# Nanobody substitutions against a bacterial multidrug transporter

The target is a bacterial multidrug transporter, possibly a single domain of it: MSEKTEKIVYISTNGGENPEKATLPFVLANAALAMDVEAVVALQGPAVTLAKGDCLKHVFAAGLPPLHELVESFLEQGGVLMVCVPCIKERQIDQADLIEGAVPMAAAKLTAEILSANATLVY

The starting nanobody, numbered sequentially like the target, is: QVQLVESGGGLVQAGGSLRLSCAASGSTVIYNRAGWYRQAPGKQRELVAAIDTKDKTEYADSVKGRFTLSRDNAKNTVYLQMNSLKPEDTAVYYCNVGYRNRYWGQGTQVTVSS

This is the structural model for those sequences.
Amino acid sequence: MSEKTEKIVYISTNGGENPEKATLPFVLANAALAMDVEAVVALQGPAVTLAKGDCLKHVFAAGLPPLHELVESFLEQGGVLMVCVPCIKERQIDQADLIEGAVPMAAAKLTAEILSANATLVY
Amino acid sequence: QVQLVESGGGLVQAGGSLRLSCAASGSTVIYNRAGWYRQAPGKQRELVAAIDTKDKTEYADSVKGRFTLSRDNAKNTVYLQMNSLKPEDTAVYYCNVGYRNRYWGQGTQVTVSS
Repeated sequence: MSEKTEKIVYISTNGGENPEKATLPFVLANAALAMDVEAVVALQGPAVTLAKGDCLKHVFAAGLPPLHELVESFLEQGGVLMVCVPCIKERQIDQADLIEGAVPMAAAKLTAEILSANATLVY
Repeated sequence: QVQLVESGGGLVQAGGSLRLSCAASGSTVIYNRAGWYRQAPGKQRELVAAIDTKDKTEYADSVKGRFTLSRDNAKNTVYLQMNSLKPEDTAVYYCNVGYRNRYWGQGTQVTVSS
């Protein structure tokens, strides 16, 4: 029997160019948070562009809630949004331009989260 | 549901030190903004120290150089080291963690005597 709160890590690799794949991790992460499961969404590769400025407000996938609403709810429920530092450097995105609540991610930090999670899913 | 447990308060003589701790039940919530507020009798609650998601710290002018905020991810705990305490530092200290100040502790009394 687990004595710890369960945790799921969602690794997101698609930005606004694939609205459905950009949105689905947050649909599932919000559901996890509503069940008192800890949720971490780690943005890697093209997905890091979602955390820049107002980019979230322009992502819509048919049949799913707007991405910006899901991210706000995720953060308000205590979800952790991690953003790959090498990935934002490659794309010339300053950490100062990341949305509120975004956590710049070092490889060791993400590894620790994965090692302590009950499941890790990649999108 | 996140639970915050504060500890380390008490009575101390001026010039002394205390270390406040705030342990969070959820292991990931401590990565968000975390910090300490305080409220003295008859005064409004004020920010003492905070650390943001990018590990940038801020301090009230009245505590700069005397107080140090840190967090320990392994223990899911944020600390406030309070040195060179003054009677003016007497207050109830509240831990605050989370996006947009979502979670608050119950408060711990710090009393600094002359």

All structures and binding outcomes here are computer predictions, not measurements.

## The three binding loops

In the starting binder, S27 hydrogen-bonds to target E38, and T28 rests on target V80. Binder Y99 hydrogen-bonds to target E72 and lies against E72, L75, E76, E100 and G101. How does predicted affinity change with S27D, T28V and Y99M?

It falls sharply, and the model finds no reliable pose. Aspartate may repel E38, and methionine cannot replace tyrosine's hydroxyl, but the trial does not separate these effects.

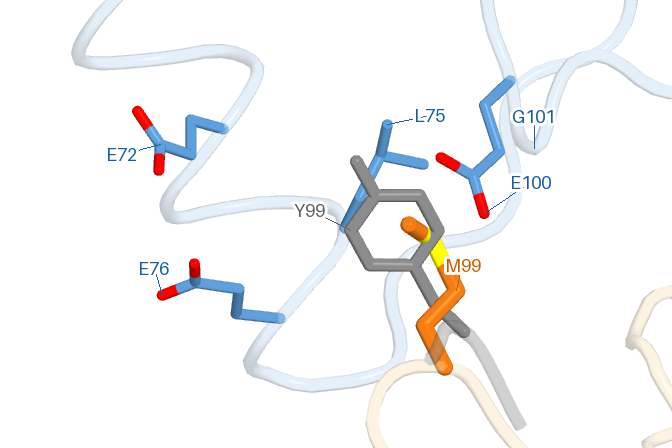
Y99M beside target E72, L75 and E76, with the old side chain gray, the new one orange and target residues blue. In every panel, a dashed line is a polar contact in that particular model; the description keeps to bonds found in a majority of the models.

Binder T53 touches target G101 and V103 and hydrogen-bonds to the A102 backbone. Would a variant with T53I, plus S27T and Y99H at the contacts just described, be preferred over the starting design?

No, it is predicted to bind far worse, with no dependable placement. Isoleucine lacks threonine's hydroxyl and histidine has less reach than tyrosine, so either could contribute.

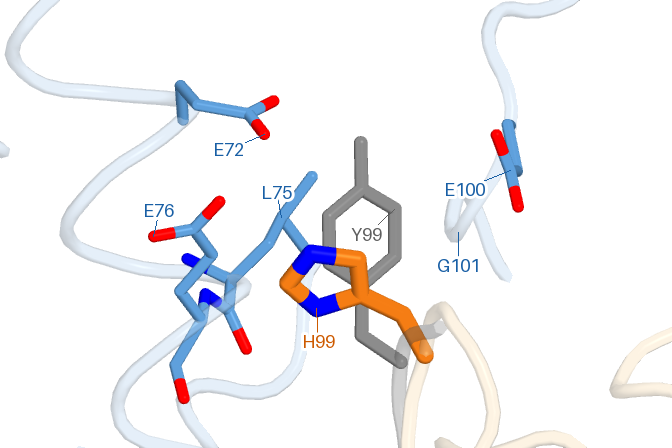
Y99H, overlaid on the earlier pose, near target E72, L75 and E76.

Binder Y31 lies against target V80, M82, K109 and E113, hydrogen-bonding to E113. Would Y31W, together with T53E and Y99D, loosen the binder's grip?

Yes, the predicted grip is much looser, and no convincing complex emerges. Aspartate among the target's glutamates is one plausible cause, though the other substitutions may also matter.

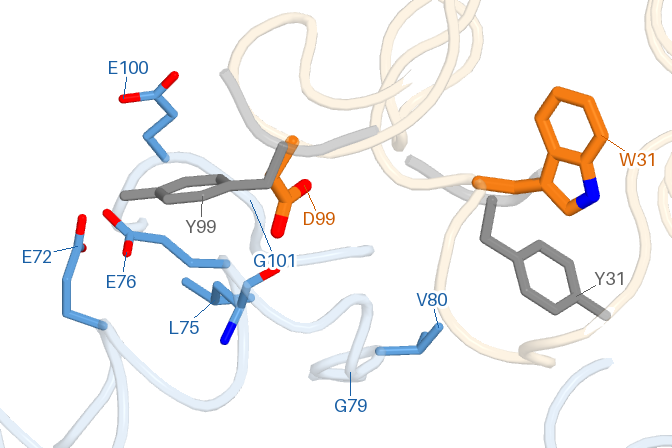
Y99D and Y31W, overlaid on the earlier pose, near target E72, E76, V80 and E100.

Binder N32 grazes target G79, V80 and G101. Binder R100 forms salt bridges with target E72 and E100, while binder R102 touches E76 and hydrogen-bonds to its backbone. Do N32D, R100Y and R102L improve binding?

No, predicted binding is far worse, and the pose is uncertain. Removing both arginines while adding an acid probably suits this acidic surface poorly.

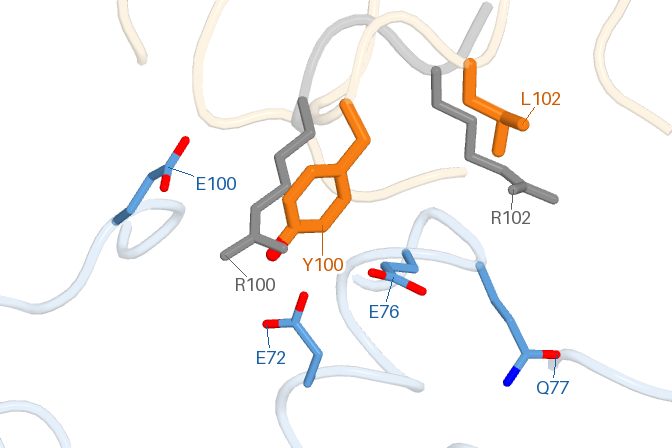
R100Y and R102L, overlaid on the earlier pose, near target E72, E76, Q77 and E100.

## Position 31 in CDR1

Binder Y31 both covers the target's V80 and M82 and bonds to E113. What happens to predicted affinity with Y31G?

It falls. Glycine only brushes target V103, and binder T53 and K54 lose their packing. Binder T28 gains a hydrogen bond to target E113, and binder R102 one to the Q77 backbone, but these apparently cannot offset the lost packing.

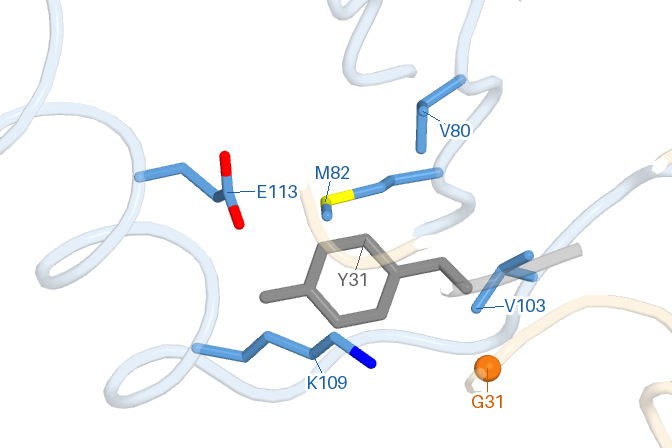
Y31G near target V80, M82, V103, K109 and E113.

Y31F keeps the binder's ring and removes the hydroxyl that bonds to target E113. Would this variant be preferred over the starting design?

No, the starting design is predicted to bind better. Phenylalanine keeps the packing and adds target V103, but loses the hydrogen bond. This suggests that a polar partner for E113 matters.

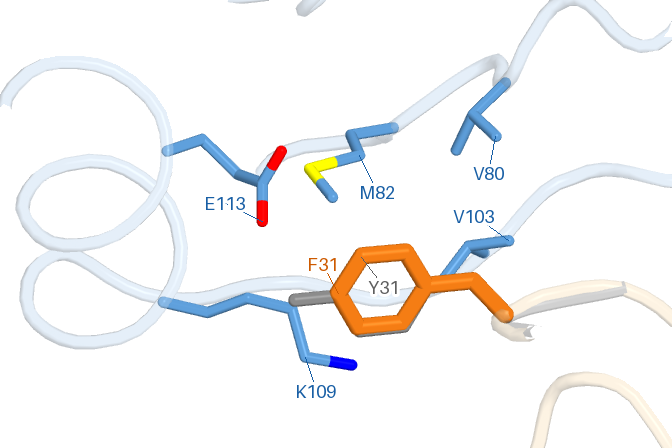
Y31F near target V80, M82, V103, K109 and E113.

## Around the target's E38, E72 and G78

Binder S27 bonds to target E38, binder Y99 bonds to E72, and binder Y103 skims E76, Q77 and G78. Would S27Y, Y99D and Y103R weaken the hold?

Yes, the modelled hold weakens, and the binder adopts a different pose. Y27 now rests on target A96, D99 just reaches it, and R103 has no lasting contact. Losing the original anchors may explain the move.

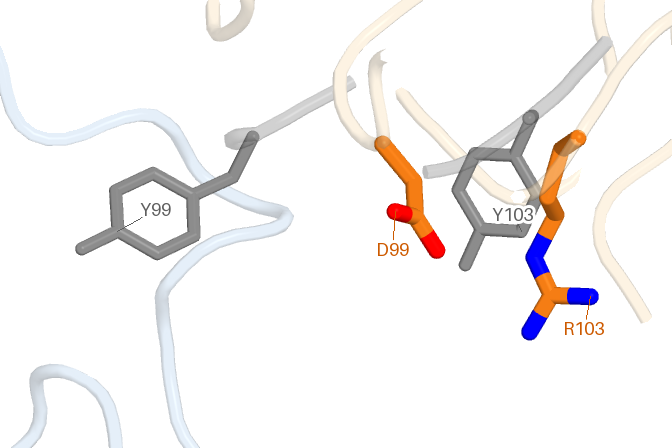
Y99D and Y103R, with the old binder overlaid on the new pose and no target residue near enough to draw.

Binder N32 and Y103 make only glancing contacts, on either side of target G78, while binder K54 rests on target P104. Do N32Q, K54L and Y103W improve binding?

Yes, predicted binding improves greatly, and this variant becomes the current lead. Q32 hydrogen-bonds to the target's G78 backbone, L54 still rests on P104, and W103 packs against Q77 and G78. A longer amide, a nonpolar partner for proline and a broader ring could each help, but none is tested alone.

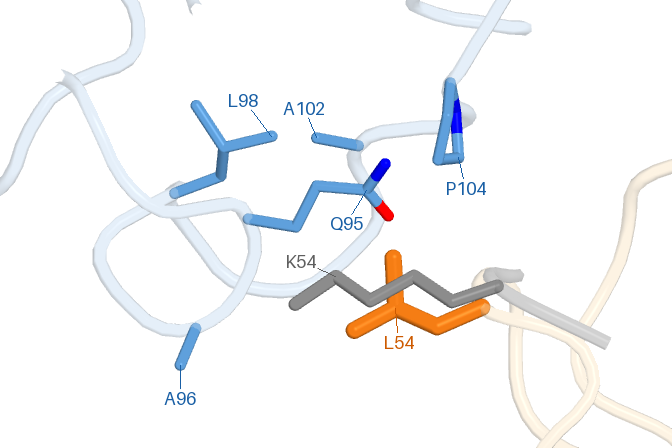
K54L near target Q95, A96, L98, A102 and P104.

Binder G26 lightly touches target E38, while binder S27 and Y99 retain their bonds to E38 and E72. How does predicted affinity respond to G26F, S27I and Y99K?

It drops. F26 and I27 make only faint contacts. K99 forms a salt bridge with target E72 but keeps its packing only on L75, and binder R100 trades target E100 for E76. The added charge seemingly cannot compensate for the lost ring and hydrogen bonds.

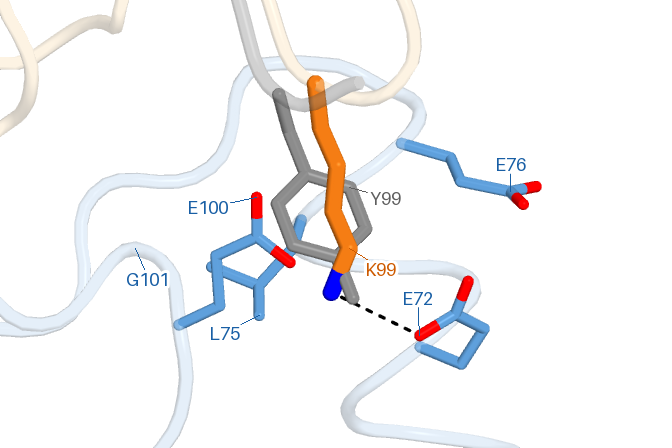
Y99K near target E72, L75, E76, E100 and G101.

## CDR1 and its partners

Binder V29 has no persistent contact with the target. Would V29A be preferred over the current lead?

Yes, it is predicted to bind better and becomes the current lead, keeping Q32, L54 and W103. Alanine makes no persistent contact either, so contacts do not explain the gain.

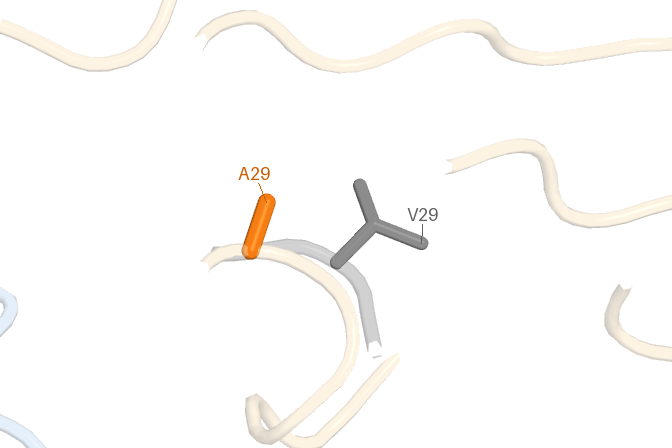
V29A, with no target residue near enough to draw.

In the current lead, binder Y31 touches target V80, M82, V103, K109 and E113, still bonding to E113. Would Y31N cost the binder its grip?

Yes, the predicted grip loosens greatly. Asparagine retains only V80, and is probably too short to reach E113 and too polar for the hydrophobic patch. Binder Q32 also shifts its backbone bond from target G78 to G79.

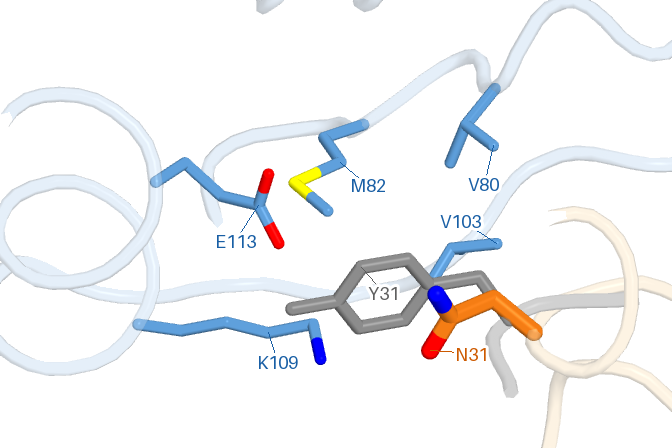
Y31N near target V80, M82, V103, K109 and E113.

Binder T53 sits on target G101 and V103 and bonds to the A102 backbone. Does T53S improve binding?

No, predicted binding worsens, although serine keeps all those contacts. Elsewhere, binder S27 and T28 lose hydrogen bonds to target E38, while binder Q1, S27 and Q32 gain bonds to target D36, G78 and L75, respectively. The cost may lie in this rearrangement.

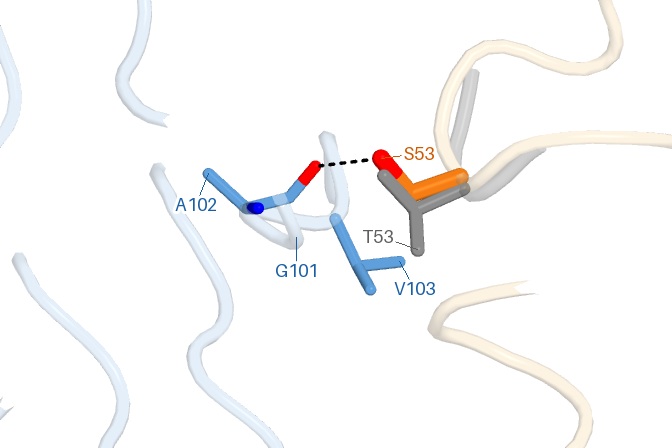
T53S near target G101, A102 and V103.

Binder S27, Y31 and Y99 hydrogen-bond to target E38, E113 and E72, respectively. What do S27D, Y31F and Y99P do to predicted affinity?

It falls steeply, with no trustworthy pose. All three hydroxyls disappear, and proline may also distort CDR3.

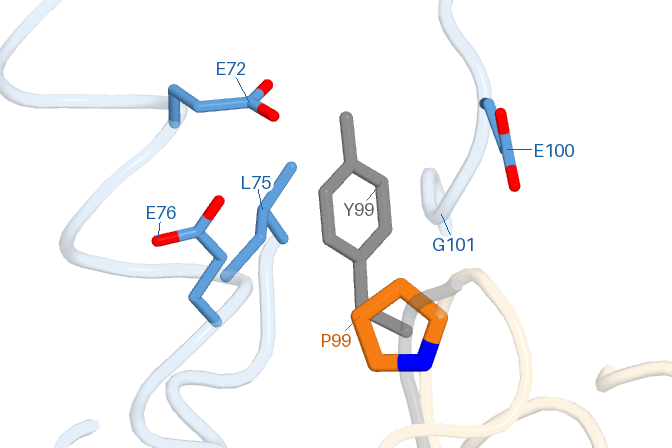
Y99P, overlaid on the earlier pose, near target E72, L75 and E76.

Binder T28 hydrogen-bonds to target E38 and packs against E38 and V80. Would T28R be favored over the current lead?

No, it is predicted to bind far worse. Arginine forms salt bridges with target E38 and E113 but approaches the like-charged K7. Binder S27 loses its bonds to E38, and binder Y31 loses target V103. One possibility is that arginine and tyrosine crowd each other near E113.

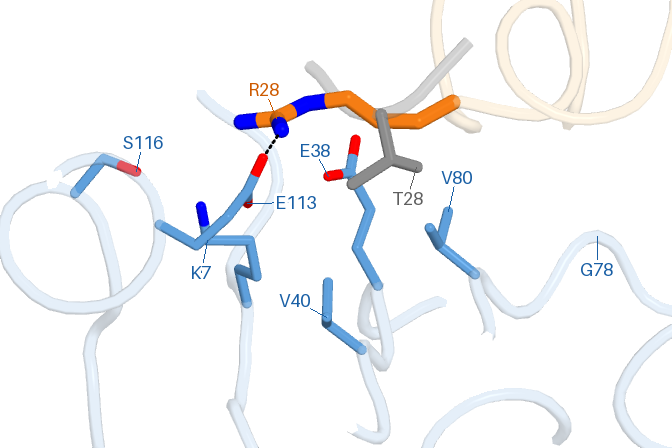
T28R near target K7, E38, V80 and E113.

Binder T28 holds target E38, binder Y31 spans the patch from V80 to E113, and binder T57 has no stable contact. Would T28R, Y31L and T57I together loosen the grip?

No, the predicted grip stays about the same, and the current lead stands. R28 again bridges target E38 and E113 near K7, L31 rests on V80, and I57 makes no stable contact. Leucine may leave room for arginine to take over E113, though T57I prevents a clean comparison with T28R alone.

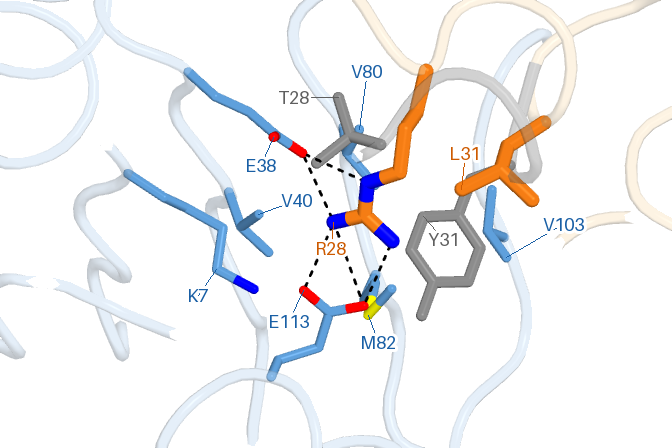
T28R and Y31L near target K7, E38, V80 and E113.

Binder Q32 and T53 bond to the target backbone at G78 and A102, while binder D55 has no lasting contact. Do Q32N, T53V and D55G improve binding?

No, predicted binding is much worse, and the model cannot place the binder reliably. Asparagine shortens the reach, valine removes a hydroxyl, and glycine may loosen CDR2, but their shares are unknown.

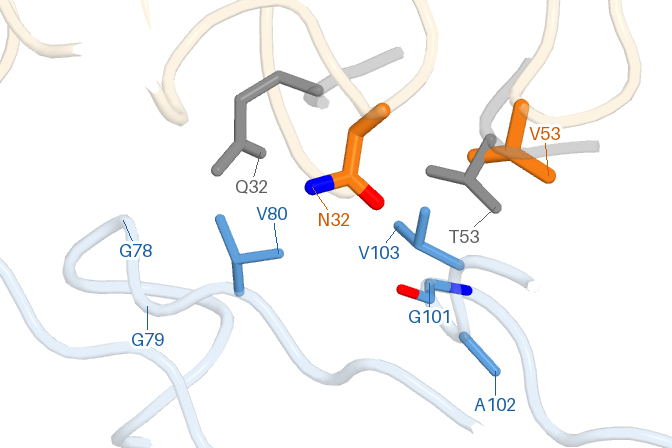
T53V and Q32N near target G78, G79, G101, A102 and V103.

The current lead still has T28 on target E38, Y31 on V80 and E113, and T53 beside A102. How does predicted affinity change with T28R, Y31L and T53S?

It rises, and this variant becomes the current lead. R28 bridges target E38 and E113, still near K7, while L31 rests on V80 and S53 keeps threonine's contacts. Binder Q32 now bonds to the target's L75 and G79 backbones, and binder S27 releases E38.

T28R and T53S each lower predicted binding alone, so their effects depend on context. Both remove S27's bonds to E38, and that cost may be paid only once when they are combined.

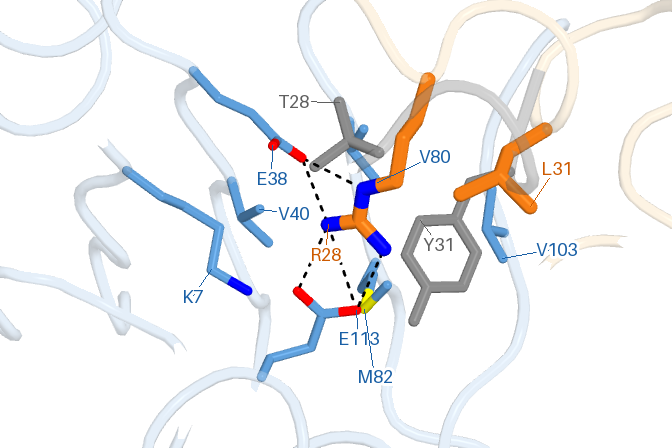
T28R and Y31L near target K7, E38, V80, M82 and E113.

## What the target favors

That last variant is the best overall, with a confidently modelled interface and far better predicted binding than the start. It carries T28R, V29A, Y31L, N32Q, T53S, K54L and Y103W: QVQLVESGGGLVQAGGSLRLSCAASGSRAILQRAGWYRQAPGKQRELVAAIDSLDKTEYADSVKGRFTLSRDNAKNTVYLQMNSLKPEDTAVYYCNVGYRNRWWGQGTQVTVSS

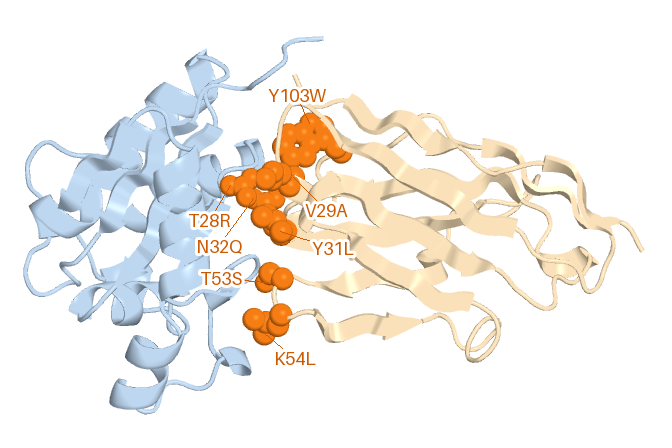
The final complex, with the target pale blue, the binder pale orange and the side chains that differ from the start as orange spheres.

The predictions favor meeting the target's glutamates with hydrogen-bond donors and positive charge. Binder Y99 and R100 engage target E72 and E100, and binder R102 bonds to the E76 backbone. Every variant replacing these residues fares worse, though always with other substitutions present.

Binder positions 28 and 31 appear to work as a pair, covering target V80 and supplying partners for E38 and E113. Threonine with tyrosine serves, as does arginine with leucine, especially alongside S53.

The favored designs also have glutamine at binder position 32 and a small hydroxyl side chain at 53, both reaching target backbone. Leucine at 54 covers target P104, and tryptophan at 103 covers target Q77 and G78. Alanine at 29 helps for reasons the contacts do not reveal.

The predictions argue against adding acids facing the target's glutamates, stripping the CDR3 arginines, pairing binder R28 with Y31, or replacing Y31 without preserving both packing and a partner for target E113.